# Nanobody mutations at the interface with ExbD

The target was the biopolymer transporter ExbD from Chloroflexota, possibly a single domain of it: MMSNNPDDFRIQSFDTPKLYELRVDGRLGRESASWFEDMTLTVDESTSPVQTVIQGHIRDEAALYGLISRIRDLGLTLLSVNRVEKEEDS

The starting nanobody, numbered sequentially along its chain, was: QVQLQESGGGLVQPGGSLRLSCAASGSTFTILLMGWYRQTPGNQRELVATILSNGSKEYADSLKGRFTISRENAENTVYLQMNSLKPEDTAIYYCKYFLRLPDNSYEPYWGQGTQVTVSS

In silico complex, binder last:
Amino acid sequence: MMSNNPDDFRIQSFDTPKLYELRVDGRLGRESASWFEDMTLTVDESTSPVQTVIQGHIRDEAALYGLISRIRDLGLTLLSVNRVEKEEDS
Amino acid sequence: QVQLQESGGGLVQPGGSLRLSCAASGSTFTILLMGWYRQTPGNQRELVATILSNGSKEYADSLKGRFTISRENAENTVYLQMNSLKPEDTAIYYCKYFLRLPDNSYEPYWGQGTQVTVSS
Repeated sequence: MMSNNPDDFRIQSFDTPKLYELRVDGRLGRESASWFEDMTLTVDESTSPVQTVIQGHIRDEAALYGLISRIRDLGLTLLSVNRVEKEEDS
Repeated sequence: QVQLQESGGGLVQPGGSLRLSCAASGSTFTILLMGWYRQTPGNQRELVATILSNGSKEYADSLKGRFTISRENAENTVYLQMNSLKPEDTAIYYCKYFLRLPDNSYEPYWGQGTQVTVSS
């Protein structure tokens, strides 16, 4: 049985949706969720000024850039884009 | 305080045209998006078209080529030109504006709706 499998080194970022967190300046109400398909919007009151967190799984890079472009085209101020990794130390 | 005023609905024969308009007035705001939705009995409101502050336009795929959205910035007015109308276009048409308010909150505003009826 061959022990070395090249598939063990395969990069999987494109094949698997990844959880992302985007932050925009200001307070977006729940009705704004329709603009951000399959994303959850939460207003973060702990920041000053307040921010809205847009979070969800994004299927590939094209979808990520599409979301960023929509934020820009809507006139929102994008503050951050982070990929949220589940805790897995080692 | 924001008020939306719609006009242009009515009865039209198949193959005809209508132009809807919706004007926003009121207190201080910044318009991020204007758009049109429609609703038939028993169904959810569906997107027809939107136009962003930068002029970018989006249409529902099934309506491309027959409907054109446009805007007049000086009057905070959005239009929907509907051509080659079909009976299945019969619906209540709603305008929707998305606004940034002075307190840095973002709120949708809906019109009251205008009936479009396409009947032979």

All structures and changes in binding described here were computed, not measured.

## The target surface around Asp73 and Leu74

The first variant changed leucine 33 to proline in CDR1 and serine 105 to tyrosine in CDR3, for a large predicted gain. Position 33 traded the target's Trp35 for Leu74, while Tyr105 kept the contact with Arg27 and also reached Gly29. The pose shifted, and the binder's Ser53 gained hydrogen bonds to the target backbone at Arg72, Asp73 and Gly75. Neither mutation could be credited alone, and the pair became the running best.

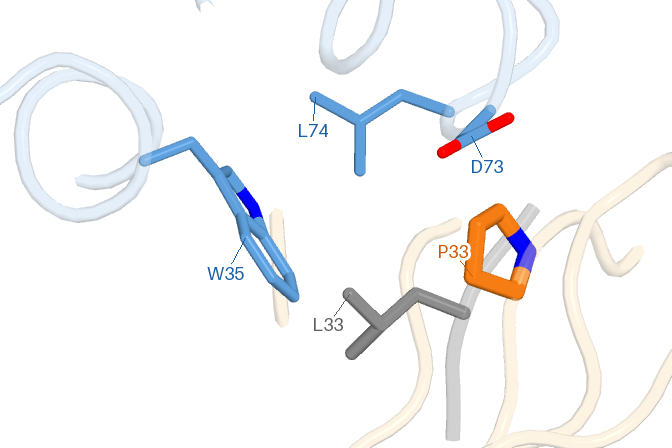
Leucine 33 to proline, with the old side chain in gray, the new one in orange and the target's Trp35, Asp73 and Leu74 in blue. These views use one predicted model apiece and draw its polar contacts as dashes; some don't hold up in repeat predictions, and the text doesn't count them.

Mutating leucine 52 to glutamate in CDR2 was predicted to impair binding severely. The leucine had rested against the target's Asp73, and the variant had no reliable pose, plausibly because the two carboxylates would repel each other.

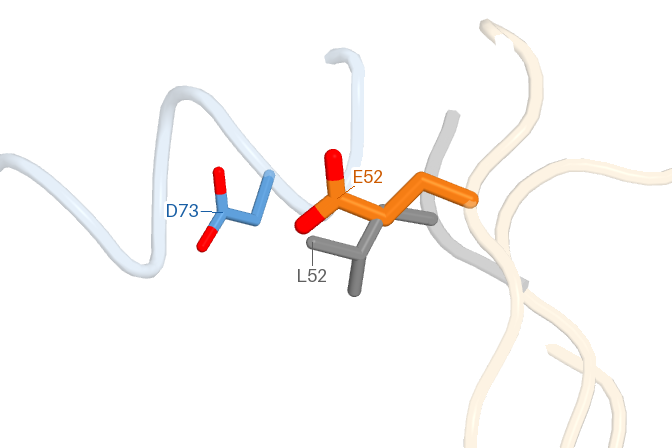
Leucine 52 to glutamate, beside the target's Asp73.

Leucine 32 to asparagine in CDR1, with proline 108 to asparagine in CDR3, gave a large predicted loss. Leu32 had only grazed the target's Leu74, whereas Pro108 had lain against Glu31 and Ser32. With polar amides replacing both nonpolar side chains, the binder could not be placed with confidence.

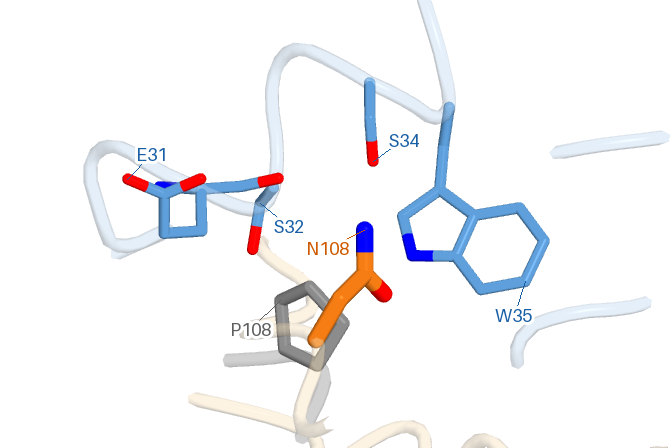
Proline 108 to asparagine, laid onto the earlier pose near the target's Glu31, Ser32 and Trp35.

Serine 53 to tryptophan in CDR2, together with lysine 96 to valine in CDR3, was computed to be highly unfavorable. The binder adopted a different pose, in which Trp53 met the target's Pro17 and His57 instead of the Arg72–Gly75 backbone. Val96 made no stable contact, whereas the lysine had touched the target's Trp35.

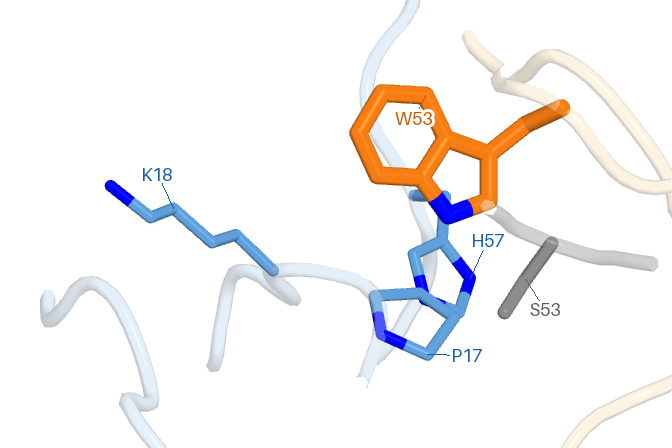
Serine 53 to tryptophan near the target's Pro17, Lys18 and His57, with the old binder laid onto the new pose.

On its own, leucine 32 to asparagine was predicted to be very damaging. No dependable pose emerged, which the leucine's marginal contact with the target's Leu74 did not explain.

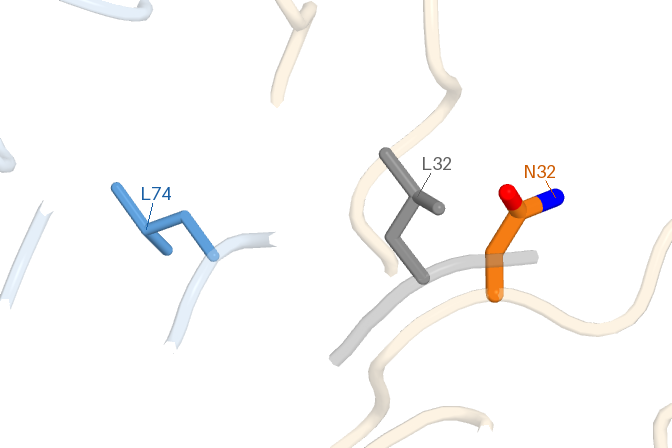
Leucine 32 to asparagine, laid onto the earlier pose beside the target's Leu74.

Changing serine 53 to asparagine was expected to hurt considerably. The serine's hydrogen bonds to the target's Arg72, Asp73 and Gly75 disappeared, and the asparagine formed no lasting contact. Polarity alone was apparently insufficient, and a short hydroxyl may have fitted this backbone better than a longer amide.

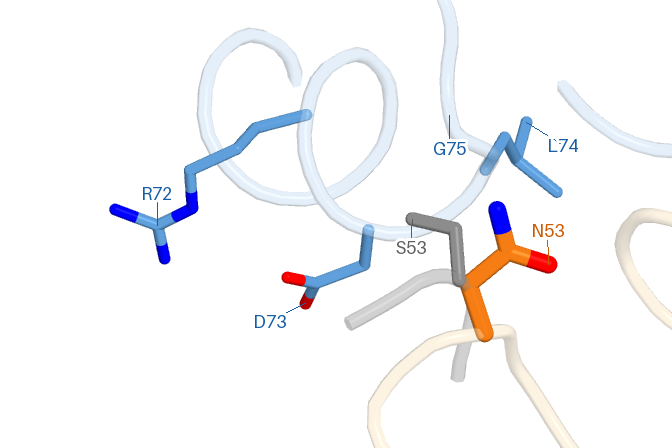
Serine 53 to asparagine, with the target's Arg72–Gly75.

## CDR3 and position 53

Phenylalanine 98 to glutamine and tyrosine 105 to arginine, both in CDR3, produced a large predicted loss and left the pose uncertain. Phe98 had nestled against the target's hydrophobic Trp35, Leu74 and Leu76, a poor setting for an amide. Arg105 would also have brought positive charge toward the target's Arg27, so either mutation could have been responsible.

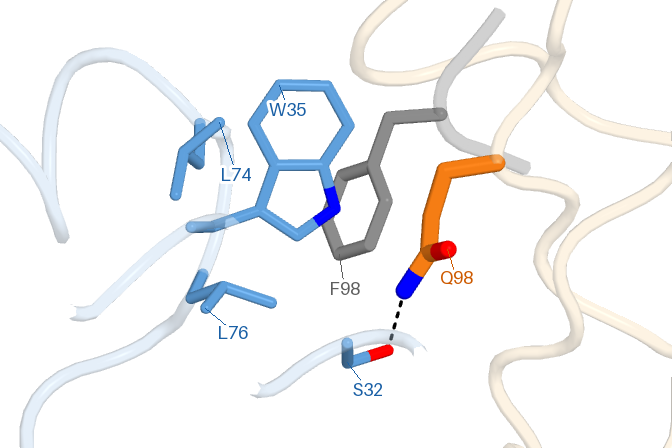
Phenylalanine 98 to glutamine, with the target's Trp35, Leu74 and Leu76.

Tyrosine 106 to serine in CDR3 was predicted to impair binding greatly, and no convincing pose was found. The tyrosine had touched the target's Leu28 and Leu76, while its backbone bonded to Arg27, Gly29 and Ser32. Serine could in principle keep those bonds, suggesting that this design depended on the ring's nonpolar contact.

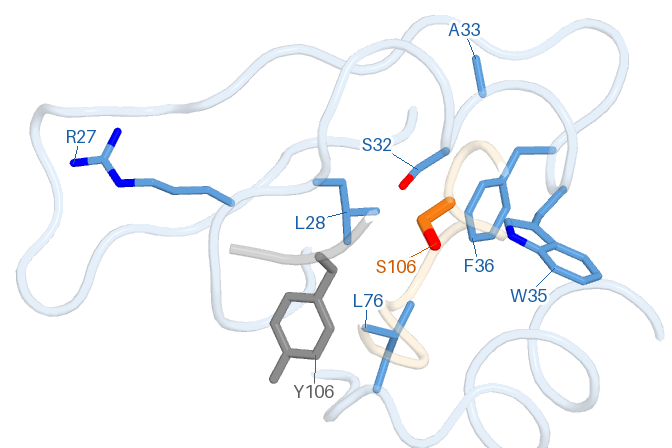
Tyrosine 106 to serine, laid onto the earlier pose near the target's Arg27, Leu28 and Leu76.

Combining serine 53 to aspartate with lysine 96 to tyrosine was computed to be strongly unfavorable. The binder's placement became uncertain. Aspartate would have faced the target's Asp73 and backbone carbonyls with no side-chain hydrogen to donate, although replacing the lysine beside the target's Trp35 may also have mattered.

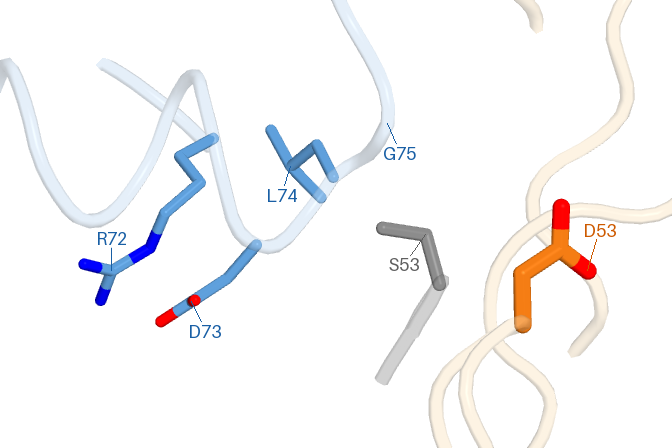
Serine 53 to aspartate, laid onto the earlier pose beside the target's Arg72–Gly75.

Serine 53 to threonine and tyrosine 106 to phenylalanine together gave a large predicted loss. Phe106 retained the contacts with the target's Leu28 and Leu76, but neither it nor the binder's Glu107 still bonded to the target's Ser32 in the same way. Thr53 kept the backbone pairing with the target's Asp73, yet its side chain now bonded to Leu74 instead of Arg72, Asp73 and Gly75. Even conservative substitutions thus rearranged the hydrogen bonds.

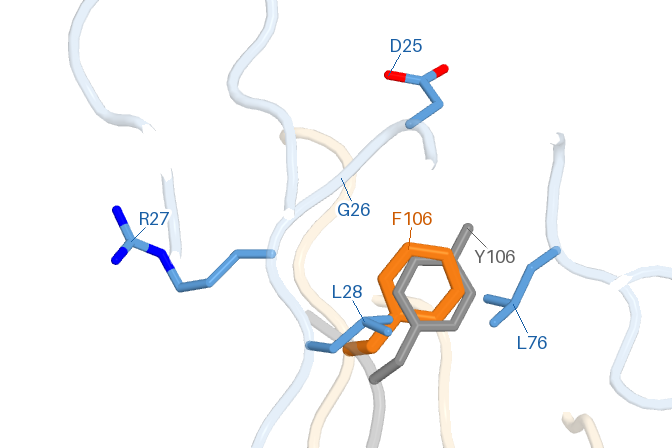
Tyrosine 106 to phenylalanine, with the target's Gly26, Arg27, Leu28 and Leu76.

Aspartate 103 to leucine in CDR3, paired with tyrosine 106 to leucine, was expected to hurt badly and yielded no trustworthy pose. The variant gave up both an acid in faint contact with the target's Arg27 and the ring against Leu28 and Leu76. Their separate effects were unresolved.

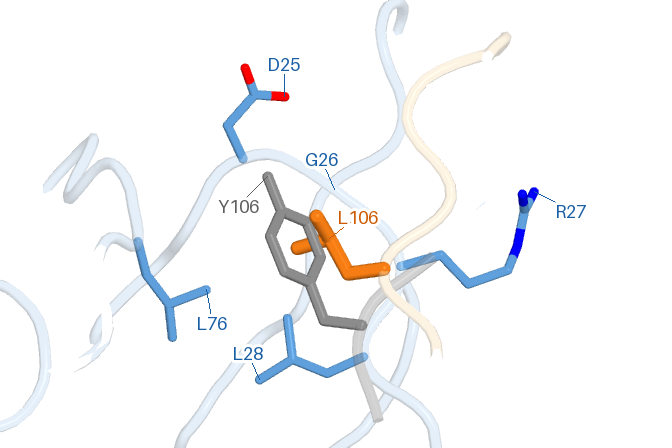
Tyrosine 106 to leucine, with the target's Arg27, Leu28 and Leu76.

Glutamate 107 to tyrosine in CDR3 was predicted to be severely damaging, with no well-defined pose. The glutamate had hydrogen-bonded to the target backbone at Gly29, Glu31 and Ser32, and to the Ser32 side chain. A carboxylate suits the exposed amides at the start of a helix, an arrangement that a bulky phenol probably could not reproduce.

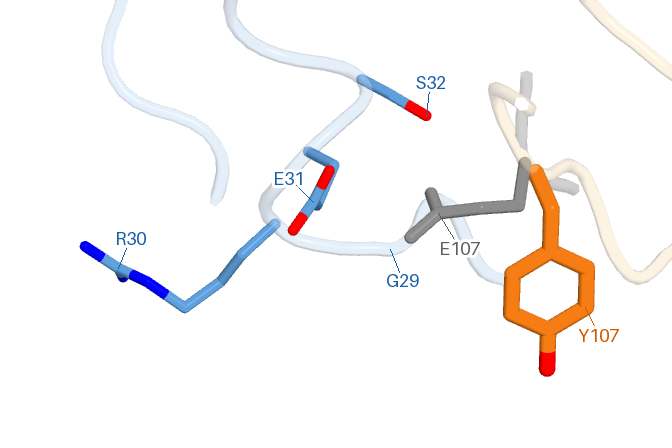
Glutamate 107 to tyrosine, with the target's Gly29–Ser32.

Replacing tyrosine 105 with aspartate brought a large predicted loss. Asp105 formed a salt bridge with the target's Arg27 but gave up the ring's contact with Gly29. Elsewhere, the binder's Ser53 lost its side-chain bonds to the target's Arg72, Asp73 and Gly75. The salt bridge and other new contacts, including one from the binder's Asn54 to Asp73, apparently did not compensate.

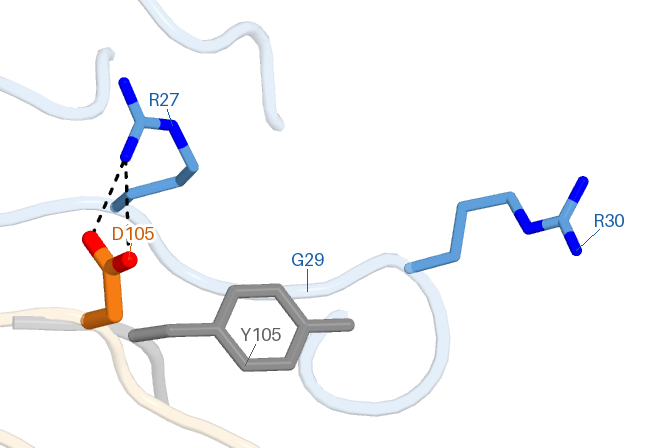
Tyrosine 105 to aspartate, with the target's Arg27, Gly29 and Arg30.

## The target's Trp35 and Arg72–Gly75 segment

Serine 53 to arginine, with proline 102 to glycine in CDR3, was computed to be very unfavorable and left the binder without a settled pose. The serine's hydroxyl bonds to the target backbone were forfeited. Pro102 had made no persistent target contact, but glycine may have loosened the loop.

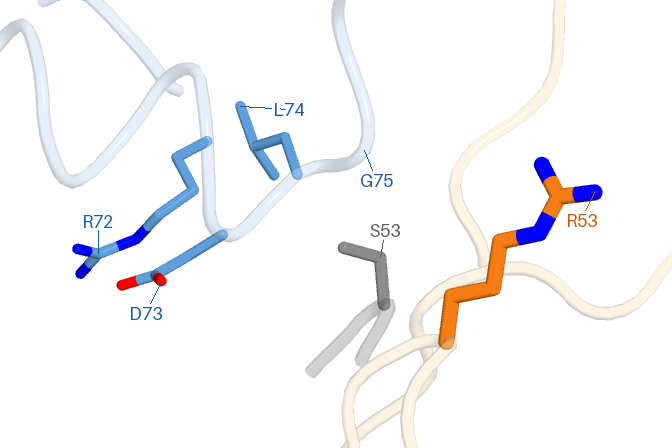
Serine 53 to arginine, laid onto the earlier pose beside the target's Arg72–Gly75.

Proline 33 to tryptophan in CDR1 was predicted to improve binding. Proline had touched only the target's Leu74, whereas the indole spanned Leu74 and Trp35, and the binder's Pro108 now reached Trp35 too. Fuller coverage of this hydrophobic patch probably explained the gain, and the variant became the running best.

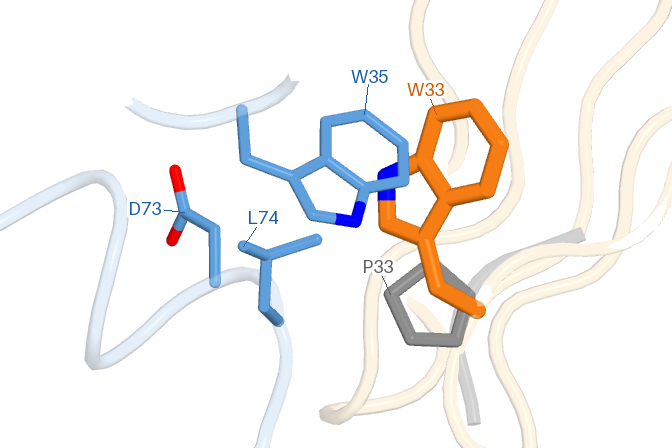
Proline 33 to tryptophan, with the target's Trp35, Asp73 and Leu74.

On this background, leucine 32 to asparagine with serine 53 to arginine was predicted to be tolerated, leaving binding about the same. Asn32 hydrogen-bonded to the target backbone at Leu74 and Gly75, while Arg53 kept the backbone pairing with Asp73 and lay against Gly75. The binder's Pro108 lost touch with Trp35. Both mutations had appeared in large predicted losses, so Trp33 may have steadied the interface, or Asn32 may have replaced the serine's bonds. The pair was not carried forward.

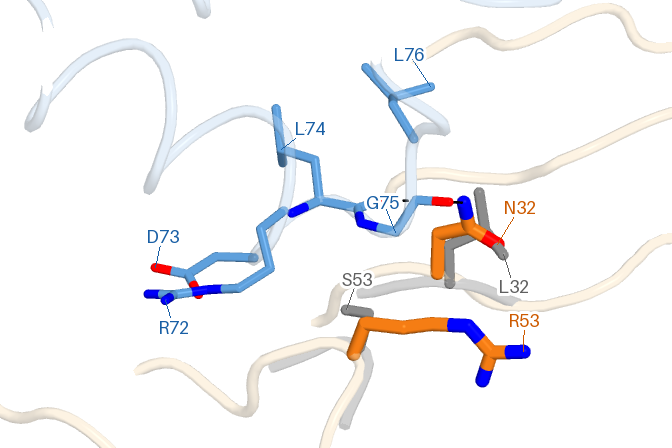
Serine 53 to arginine and leucine 32 to asparagine, with the target's Arg72–Leu76.

## The target's Gly26–Ser32 stretch and its surroundings

Leucine 52 to phenylalanine in CDR2 and asparagine 104 to isoleucine in CDR3 were predicted to impair binding sharply, and no credible pose remained. Leu52 had touched the target's Asp73, and Asn104 had lain against Gly26 while pairing with the Arg27 backbone. Either the larger ring or the branched isoleucine may have fitted poorly.

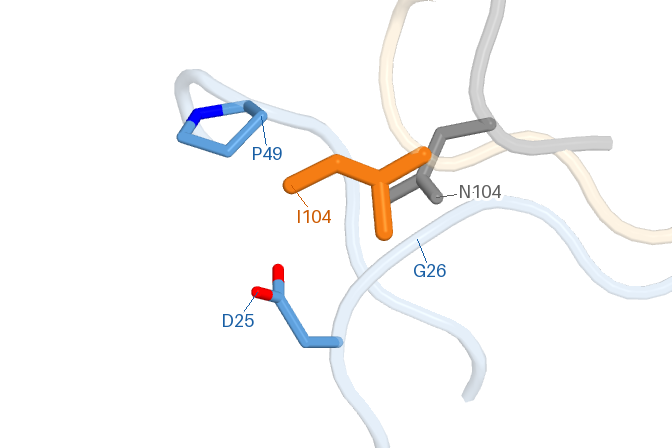
Asparagine 104 to isoleucine, with the target's Asp25, Gly26 and Pro49.

Tyrosine 106 to serine, with proline 108 to isoleucine, was predicted to be advantageous. Ser106 kept the backbone bonds to the target's Arg27 and Gly29 but lost the contacts with Leu28 and Leu76, and the binder's Tyr105 left Arg27. Ile108 touched the target's Glu31, Ser32 and Trp35, as proline had. The contacts did not readily explain the gain, although Trp33 and Ile108 may have supplied enough hydrophobic contact to make the ring at 106 dispensable. Both mutations were kept.

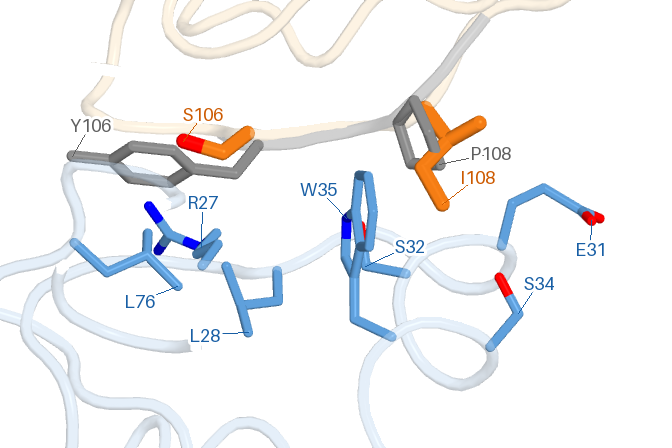
Tyrosine 106 to serine and proline 108 to isoleucine, with the target's Arg27, Leu28, Glu31, Ser32, Trp35 and Leu76.

## What the predictions favor at this site

The best design overall carried Trp33, Tyr105, Ser106 and Ile108, had a confidently modelled interface, and showed a large predicted gain over the start: QVQLQESGGGLVQPGGSLRLSCAASGSTFTILWMGWYRQTPGNQRELVATILSNGSKEYADSLKGRFTISRENAENTVYLQMNSLKPEDTAIYYCKYFLRLPDNYSEIYWGQGTQVTVSS

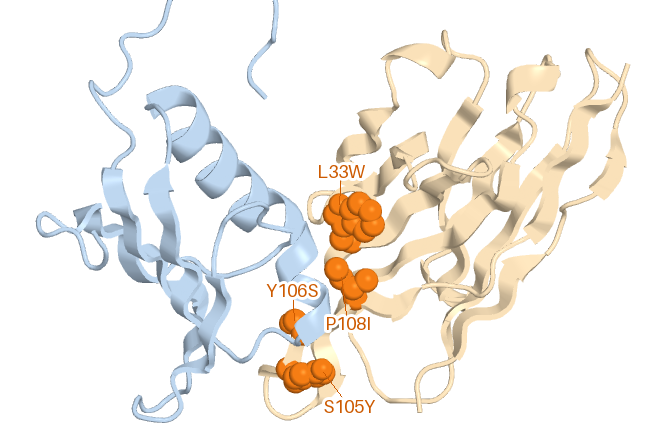
The final complex, with the target in pale blue, the binder in pale orange and side chains differing from the start as orange spheres.

The predictions favored covering the target's Trp35, Leu74 and Leu76 with nonpolar side chains. The binder's Trp33 had the clearest support, with Phe98 and Ile108 completing the cover. Along the target's Arg27–Ser32 stretch, they favored backbone pairing through binder positions 104 and 106, tyrosine at 105 and a carboxylate at 107. Beside the target's Arg72–Gly75 segment, they favored leucine at 52 and a small hydrogen-bond donor, serine, at 53.

The predictions argued against acids at binder positions 52 and 105, even where a salt bridge formed, and against asparagine at 53 or tyrosine at 107. Asn32, Arg53 and Ser106 were accommodated only with Trp33 and a partner mutation, so they are best avoided in isolation.